# A minibinder against serine acetyltransferase

An arginine stood out in this site on the target, serine acetyltransferase from Halomonas: it offered a positive charge on strands otherwise rich in small hydrophobic residues. Nearby loops presented tyrosines, a proline and an asparagine.

Target sequence: MRFGVYVGPRSVLGAGVHFSHPTSVVIGDRLVLGERCRLYQQVTLAGAPEGEKAFPRLGNDVVVYPGAKVIGEGRVGNNVVIGANAVVNRAFGDNVVLAGVPARIVKRLDAGSESAAT

Starting binder, 67 residues: SYREFLRRLRSVIPDEEARELAALFVRYMEREPRRGRDLFEATVEGAKGASPAQKRKIVANTRAALQ

Co-folded model of the target and the binder:
């Protein structure tokens, strides 16, 4: 049986993390996820091969669709959608939809009230 | 609408799969319009220039998300 979520040591998951279909989800060592992230099945969040230099990090309110990967130096900010099967291997900011291999911005999200510029 | 979803999907994935996904998107967006729009854009854009194998994975994983 191949069900379950693996979470490596020293990873930090914020409150309200939701596993939509908790099968084949891998969260590696020292991963940091913010609050209210939603992870689908077959998602991989894994650190760089080089020890402690860079670890993937997700901000708040991130949705990771089935089969997507955030790997290597991959990082995203708040209010980000990572499309099915996308591979995020570099840094992206807030309020974007990412897709493709390697991932790129395909849409900017309108969540300006939460990312207010004072 | 179904016709607009189908038009965009059939430009990047095979026709039979495009018909299936378009119907699923219509139903899903009745419940989750914002998430449905974001996933739709990610699906179409992610499939552009993708290899046939990558397209099959995108279709399968998108189907799973819509159910």
């Amino acid at each position: 049986m191949r069900f379950g979520v693996y979470v490596g040591p020293r990873s930090v998951l914020g409150a309200g993390v939701h596993f939509s279909h908790p099968t084949s989800v891998v969260i590696g060592d020292r991963l940091v996820l913010g609050e209210r992230c939603r992870l689908y099945q077959q998602v991989t969040l894994a650190g760089a091969p080089e020890g402690e230099k860079a670890f993937p990090r997700l901000g708040n309110d991130v949705v990771v669709y089935p089969g997507a990967k955030v790997i290597g130096e991959g990082r995203v900010g708040n209010n980000v959608v990572i499309g099915a099967n996308a591979v995020v291997n570099r840094a992206f900011g807030d309020n974007v939809v990412l897709a493709g291999v390697p991932a790129r911005i395909v849409k900017r999200l309108d969540a300006g009230s939460e990312s207010a510029a004072t | 609408s179904y016709r607009e979803f189908l038009r965009r999907l059939r430009s990047v994935i095979p026709d039979e799969e495009a018909r299936e996904l378009a119907a699923l998107f219509v139903r899903y967006m009745e419940r989750e319009p914002r998430r449905g729009r974001d996933l739709f854009e990610a699906t179409v854009e992610g499939a552009k220039g993708a290899s046939p194998a990558q397209k099959r994975k995108i279709v399968a994983n998108t189907r799973a998300a819509l159910q």

All structures and effects here came from prediction, and real binding may differ.

The binder's helix 3 met that arginine, R104, and the surrounding strands, while helix 4 lay against the target's loops at Y65, P66 and N85. Each mutant was made from the best design so far and compared with it, and replacements were carried forward only where stated.

## D38S

In the D38S mutant, the binder's predicted hold on the target was far weaker. D38, on helix 3, had packed on the target's V81 and V97 and formed a salt bridge with its K107. With serine, no reliable complex emerged, perhaps because this short, neutral side chain could replace neither the packing nor the charge.

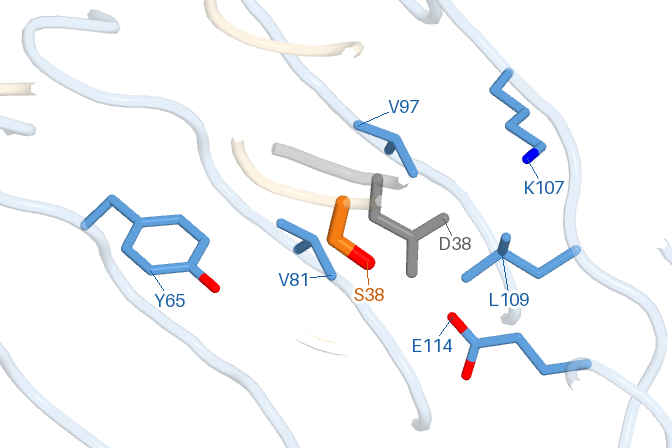
D38S, with the old side chain in gray, the new one in orange and target residues, including V81, V97 and K107, in blue. Each close-up shows one of several predicted models, with close polar atoms joined by dashes; the text goes by what most predictions agree on, which may be fewer bonds.

## L39F

L39F was expected to lower affinity sharply. The helix 3 leucine had rested against the target's Y65, whereas the mutant could not be placed with confidence. Phenylalanine can pair well with tyrosine, but its rigid ring may have been too bulky here.

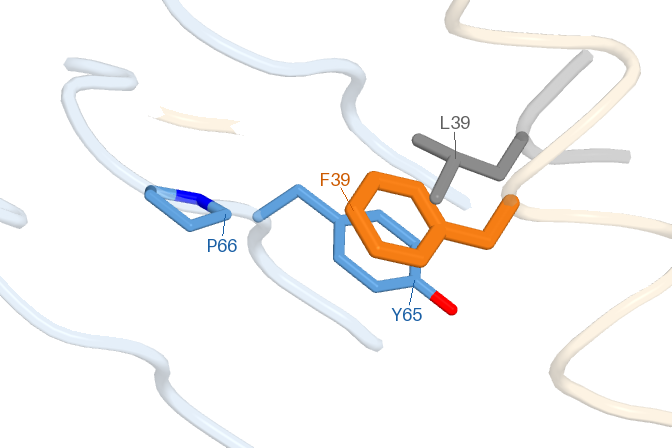
L39F beside the target's Y65 and P66.

## D38L

Once D38L was in the sequence, predicted affinity was lower. Leucine kept the contact with the target's V81 and reached A116, but lost V97 and the salt bridge to K107. The binder's R34 also gained packing on the target's E114. Hydrophobic contact apparently did not compensate for leaving the lysine without a polar partner.

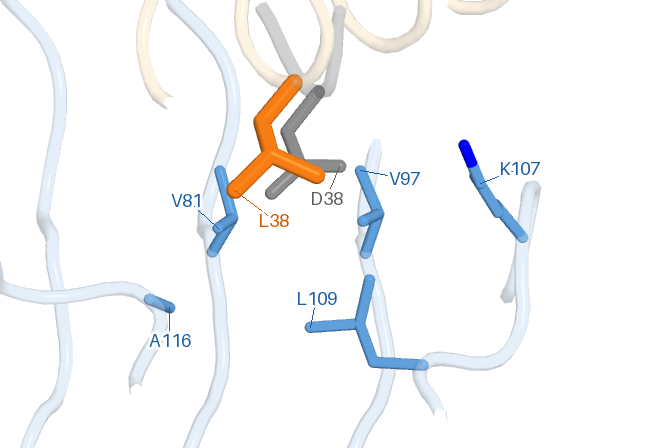
D38L among the target's V81, V97, K107 and A116.

## D38S + Q54L + N61K

With D38S + Q54L + N61K included, the binder was predicted to fall far behind the best design so far. Besides removing the D38 salt bridge, this mutant altered helix 4, where Q54 had grazed the target's N85 and V101 and N61 had packed on its P66. No dependable pose remained. D38S alone had done similar damage, so the other replacements could not be judged.

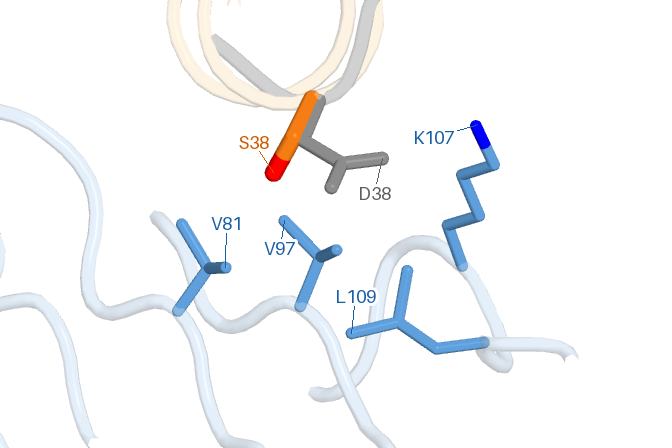
D38S near the target's V81, V97 and K107, with the mutant laid onto the earlier design's pose.

## Y28L + E45D + Q54M

Y28L + E45D + Q54M was expected to weaken binding greatly. The binder's Y28, on helix 2, had only brushed the target's Y40, and Q54 was similarly peripheral. E45, on helix 3, had made a salt bridge and a backbone hydrogen bond to the target's R104 and packed on V106. The mutant's placement was uncertain, and this combination could not show which replacement was responsible.

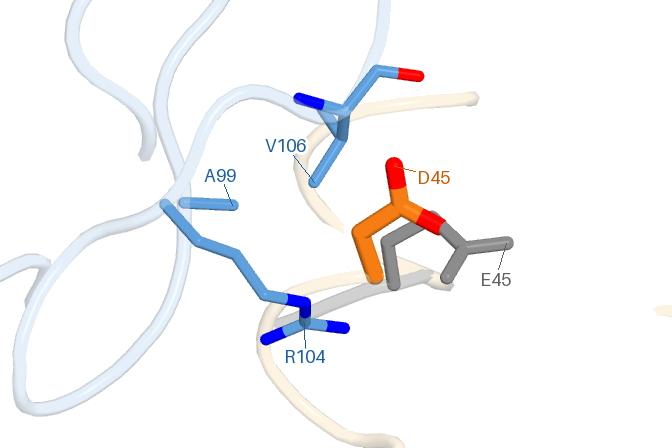
E45D near the target's R104 and V106, with the mutant laid onto the earlier design's pose.

## A42S

In the A42S mutant, the modelled grip on the target was much weaker. This helix 3 alanine had lightly touched the target's G83, V97, L98, A99 and V106, and serine left no convincing pose. A hydroxyl is costly to bury without a hydrogen-bonding partner, which may explain the effect in such nonpolar surroundings.

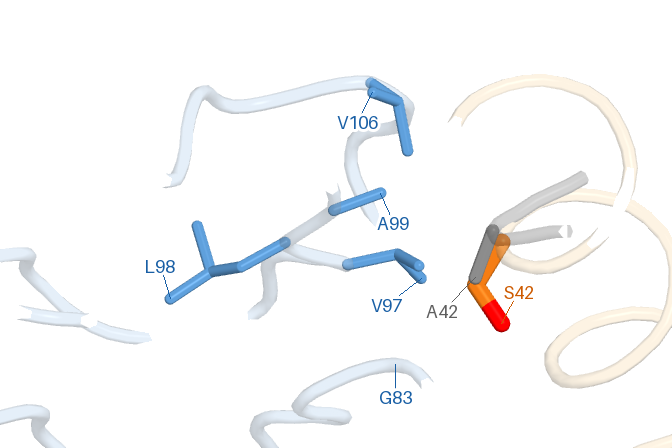
A42S facing the target's G83, V97, L98, A99 and V106.

## A65L

A65L was expected to reduce affinity steeply. The binder's A65, on helix 4, had packed on the target's Y65 and P66. With leucine the complex was no longer confidently predicted, suggesting that these rings left room for little more than a methyl group.

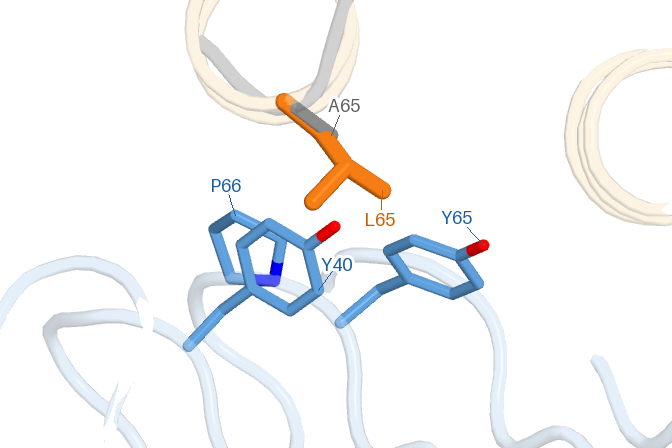
A65L near the target's Y40, Y65 and P66, with the mutant laid onto the earlier design's pose.

## R35W

Once R35W was present, computed affinity was far lower. The binder's R35, on helix 3, had sat close to the target's R38, a pairing of like charges. Tryptophan removed that potential repulsion, yet gave no trustworthy pose. The original contacts did not explain this, although the large ring may have fitted poorly.

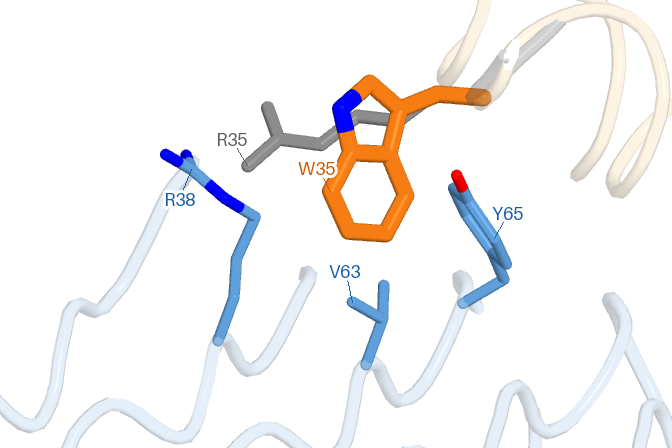
R35W near the target's R38, V63 and Y65, with the mutant laid onto the earlier design's pose.

## E45D

Carrying E45D alone, the binder was predicted to underperform the best design so far by a wide margin. Aspartate kept the negative charge, but the model found no secure placement. Being one methylene shorter than glutamate, it probably could not reach the target's R104 while also packing on V106. This replacement could by itself have accounted for the loss with Y28L + E45D + Q54M.

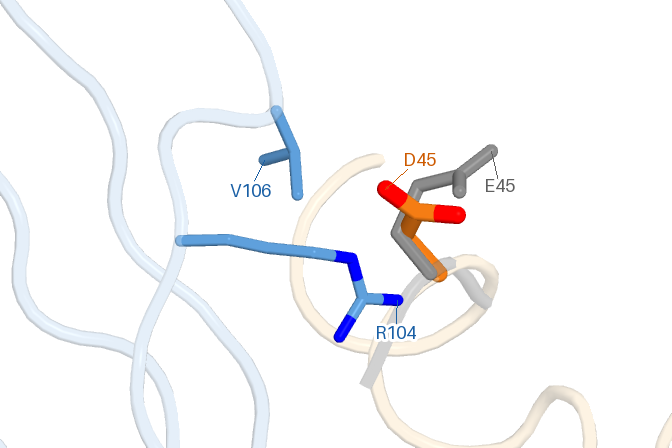
E45D beside the target's R104 and V106.

## R35K

R35K was expected to weaken binding. Lysine, like arginine, placed a positive charge near the target's R38, so the contacts offered no clear explanation. Arginine's flat, hydrogen-bonding guanidinium group may have mattered more than its charge.

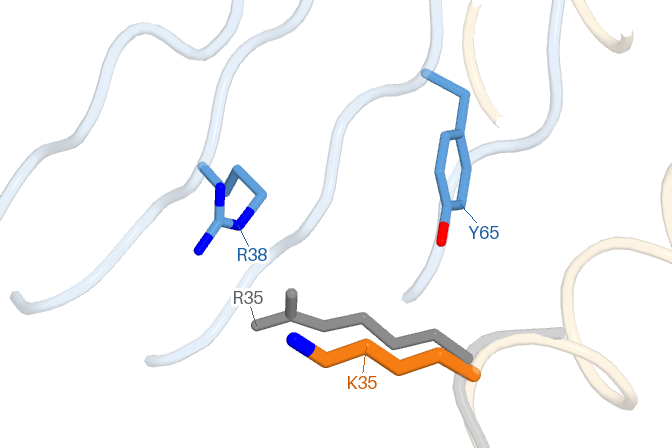
R35K beside the target's R38 and Y65.

## R35Y + R37E + G46I

In the R35Y + R37E + G46I mutant, the predicted hold was far weaker. All lay on helix 3, where R35 had neighbored the target's R38, R37 had skimmed K107, and G46 had just touched A99 and G100. The complex became uncertain. Crowding by tyrosine or isoleucine was plausible, but no replacement was isolated.

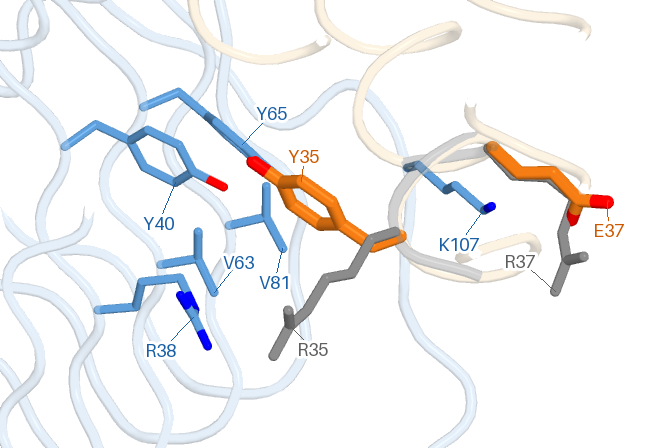
R35Y and R37E near the target's R38, Y40, Y65 and K107, with the mutant laid onto the earlier design's pose.

## A64N

A64N was expected to lower affinity. The helix 4 alanine had made marginal contact with the target's Q41, and asparagine added only a faint touch on H21. These contacts explained little, though asparagine is generally less favorable in a helix than alanine.

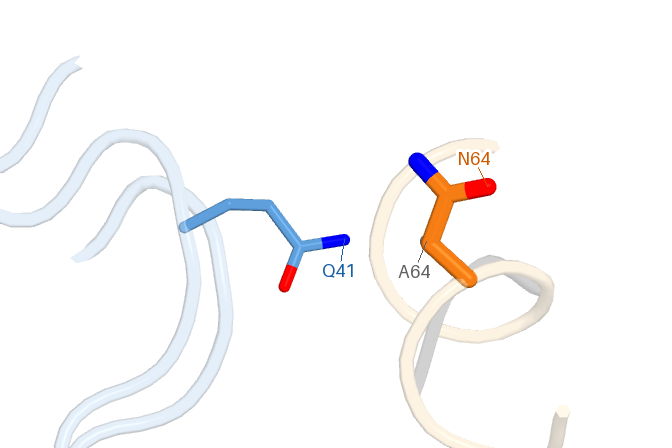
A64N beside the target's Q41.

## R35Q + D38N + K57Q

Once R35Q + D38N + K57Q was in the sequence, predicted affinity was higher, and this mutant became the best design so far. The binder's Q35 shed the like-charge pairing and lightly touched the target's Y40, Y65, A116 and T118. N38 kept the packing on the target's V81 and V97 and exchanged the K107 salt bridge for a hydrogen bond.

On helix 4, Q57 grazed the target's N85, as lysine had, while the binder's R34 gained packing on the target's E114. No single replacement could be credited. Still, asparagine preserved aspartate's shape and polar tip, which serine and leucine had not.

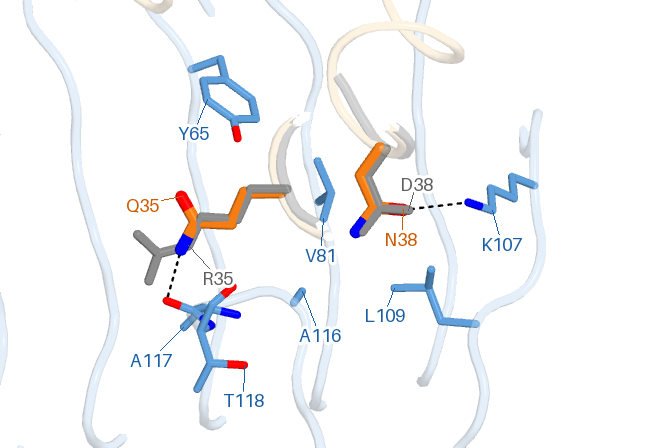
D38N and R35Q among the target's Y65, V81, K107, A116 and T118.

## Q35R

With Q35R included, the binder was predicted to outbind the best design so far, and the replacement was kept. The restored arginine again lay near the target's R38, but now packed on A116 and hydrogen-bonded to the backbone of A116 and T118. These contacts seemingly outweighed both the repulsion and the loss of packing between the binder's R34 and the target's E114. The preceding gain therefore had not required R35Q, and D38N + K57Q remained.

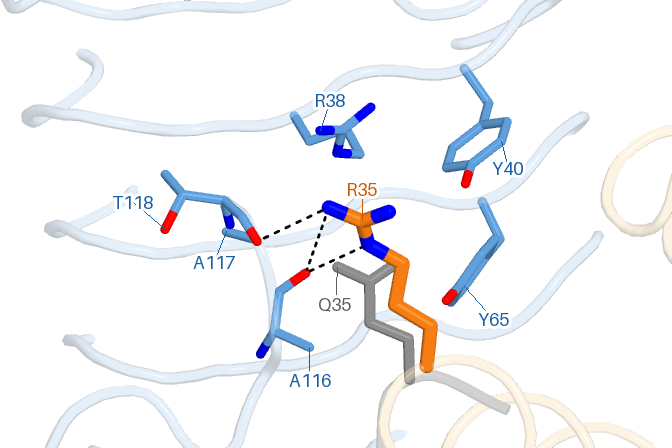
Q35R among the target's R38, A116, A117 and T118.

## E45D with D38N + K57Q

E45D was expected to weaken binding severely in this background. Glutamate had still engaged the target's R104 and V106, and aspartate again left the pose unresolved. The apparent need for reach had survived the changes elsewhere.

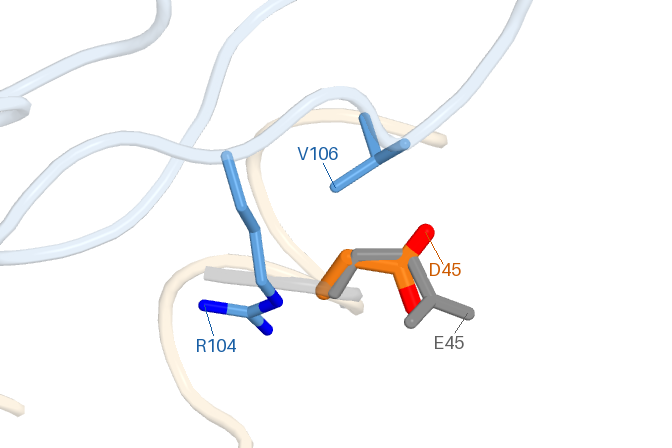
E45D next to the target's R104 and V106.

## Q54M

In the Q54M mutant, the binder's predicted hold was stronger, and the replacement was retained. Glutamine had only skimmed the target's N85 and V101, whereas methionine packed on N85. The binder's N61 also gained a hydrogen bond to N85, so the flexible, nonpolar side chain may have helped seat helix 4. Any such benefit had been hidden when Q54M accompanied Y28L and E45D.

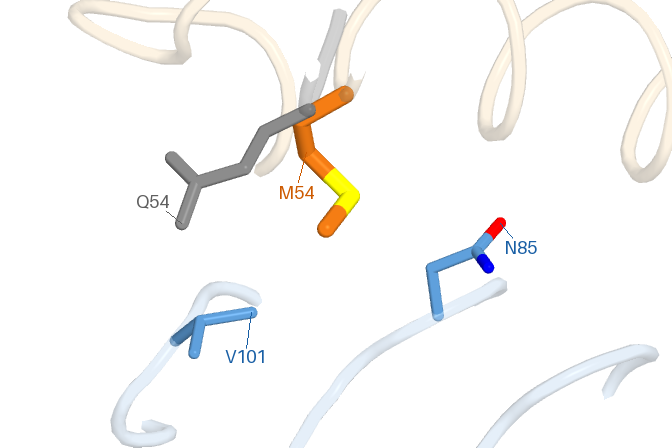
Q54M beside the target's N85 and V101.

## The final design

The best design overall carried D38N + Q54M + K57Q. It had a confidently modelled interface and was predicted to bind far better than the starting binder.

Final binder: SYREFLRRLRSVIPDEEARELAALFVRYMEREPRRGRNLFEATVEGAKGASPAMKRQIVANTRAALQ

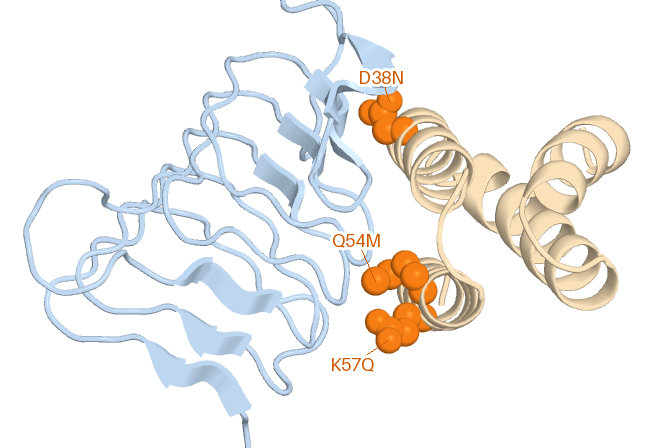
The whole final complex, with the target pale blue, the binder pale orange and side chains that differ from the start as orange spheres.

## What the target wanted

On the binder's helix 3, the predictions favored the long, acidic E45 against the target's R104 and V106, and an aspartate-sized polar residue at 38 against its V81, V97 and K107. They preferred leucine at 39, against the target's Y65, and a small nonpolar residue at 42. Arginine was favored at 35 despite the nearby positive charge, and in the final model it bonded to the backbone of the target's A117 and packed on T118.

On helix 4, the favored design surrounded the target's N85 with packing from M54 and I58 and hydrogen bonds from Q57 and N61. The binder's small A65 fitted against the target's Y40, Y65 and P66.

The predictions argued against shortening the binder's E45, adding bulk at 39 or 65, making 42 or 64 polar, placing serine or leucine at 38, and trading R35 for tryptophan, lysine or glutamine.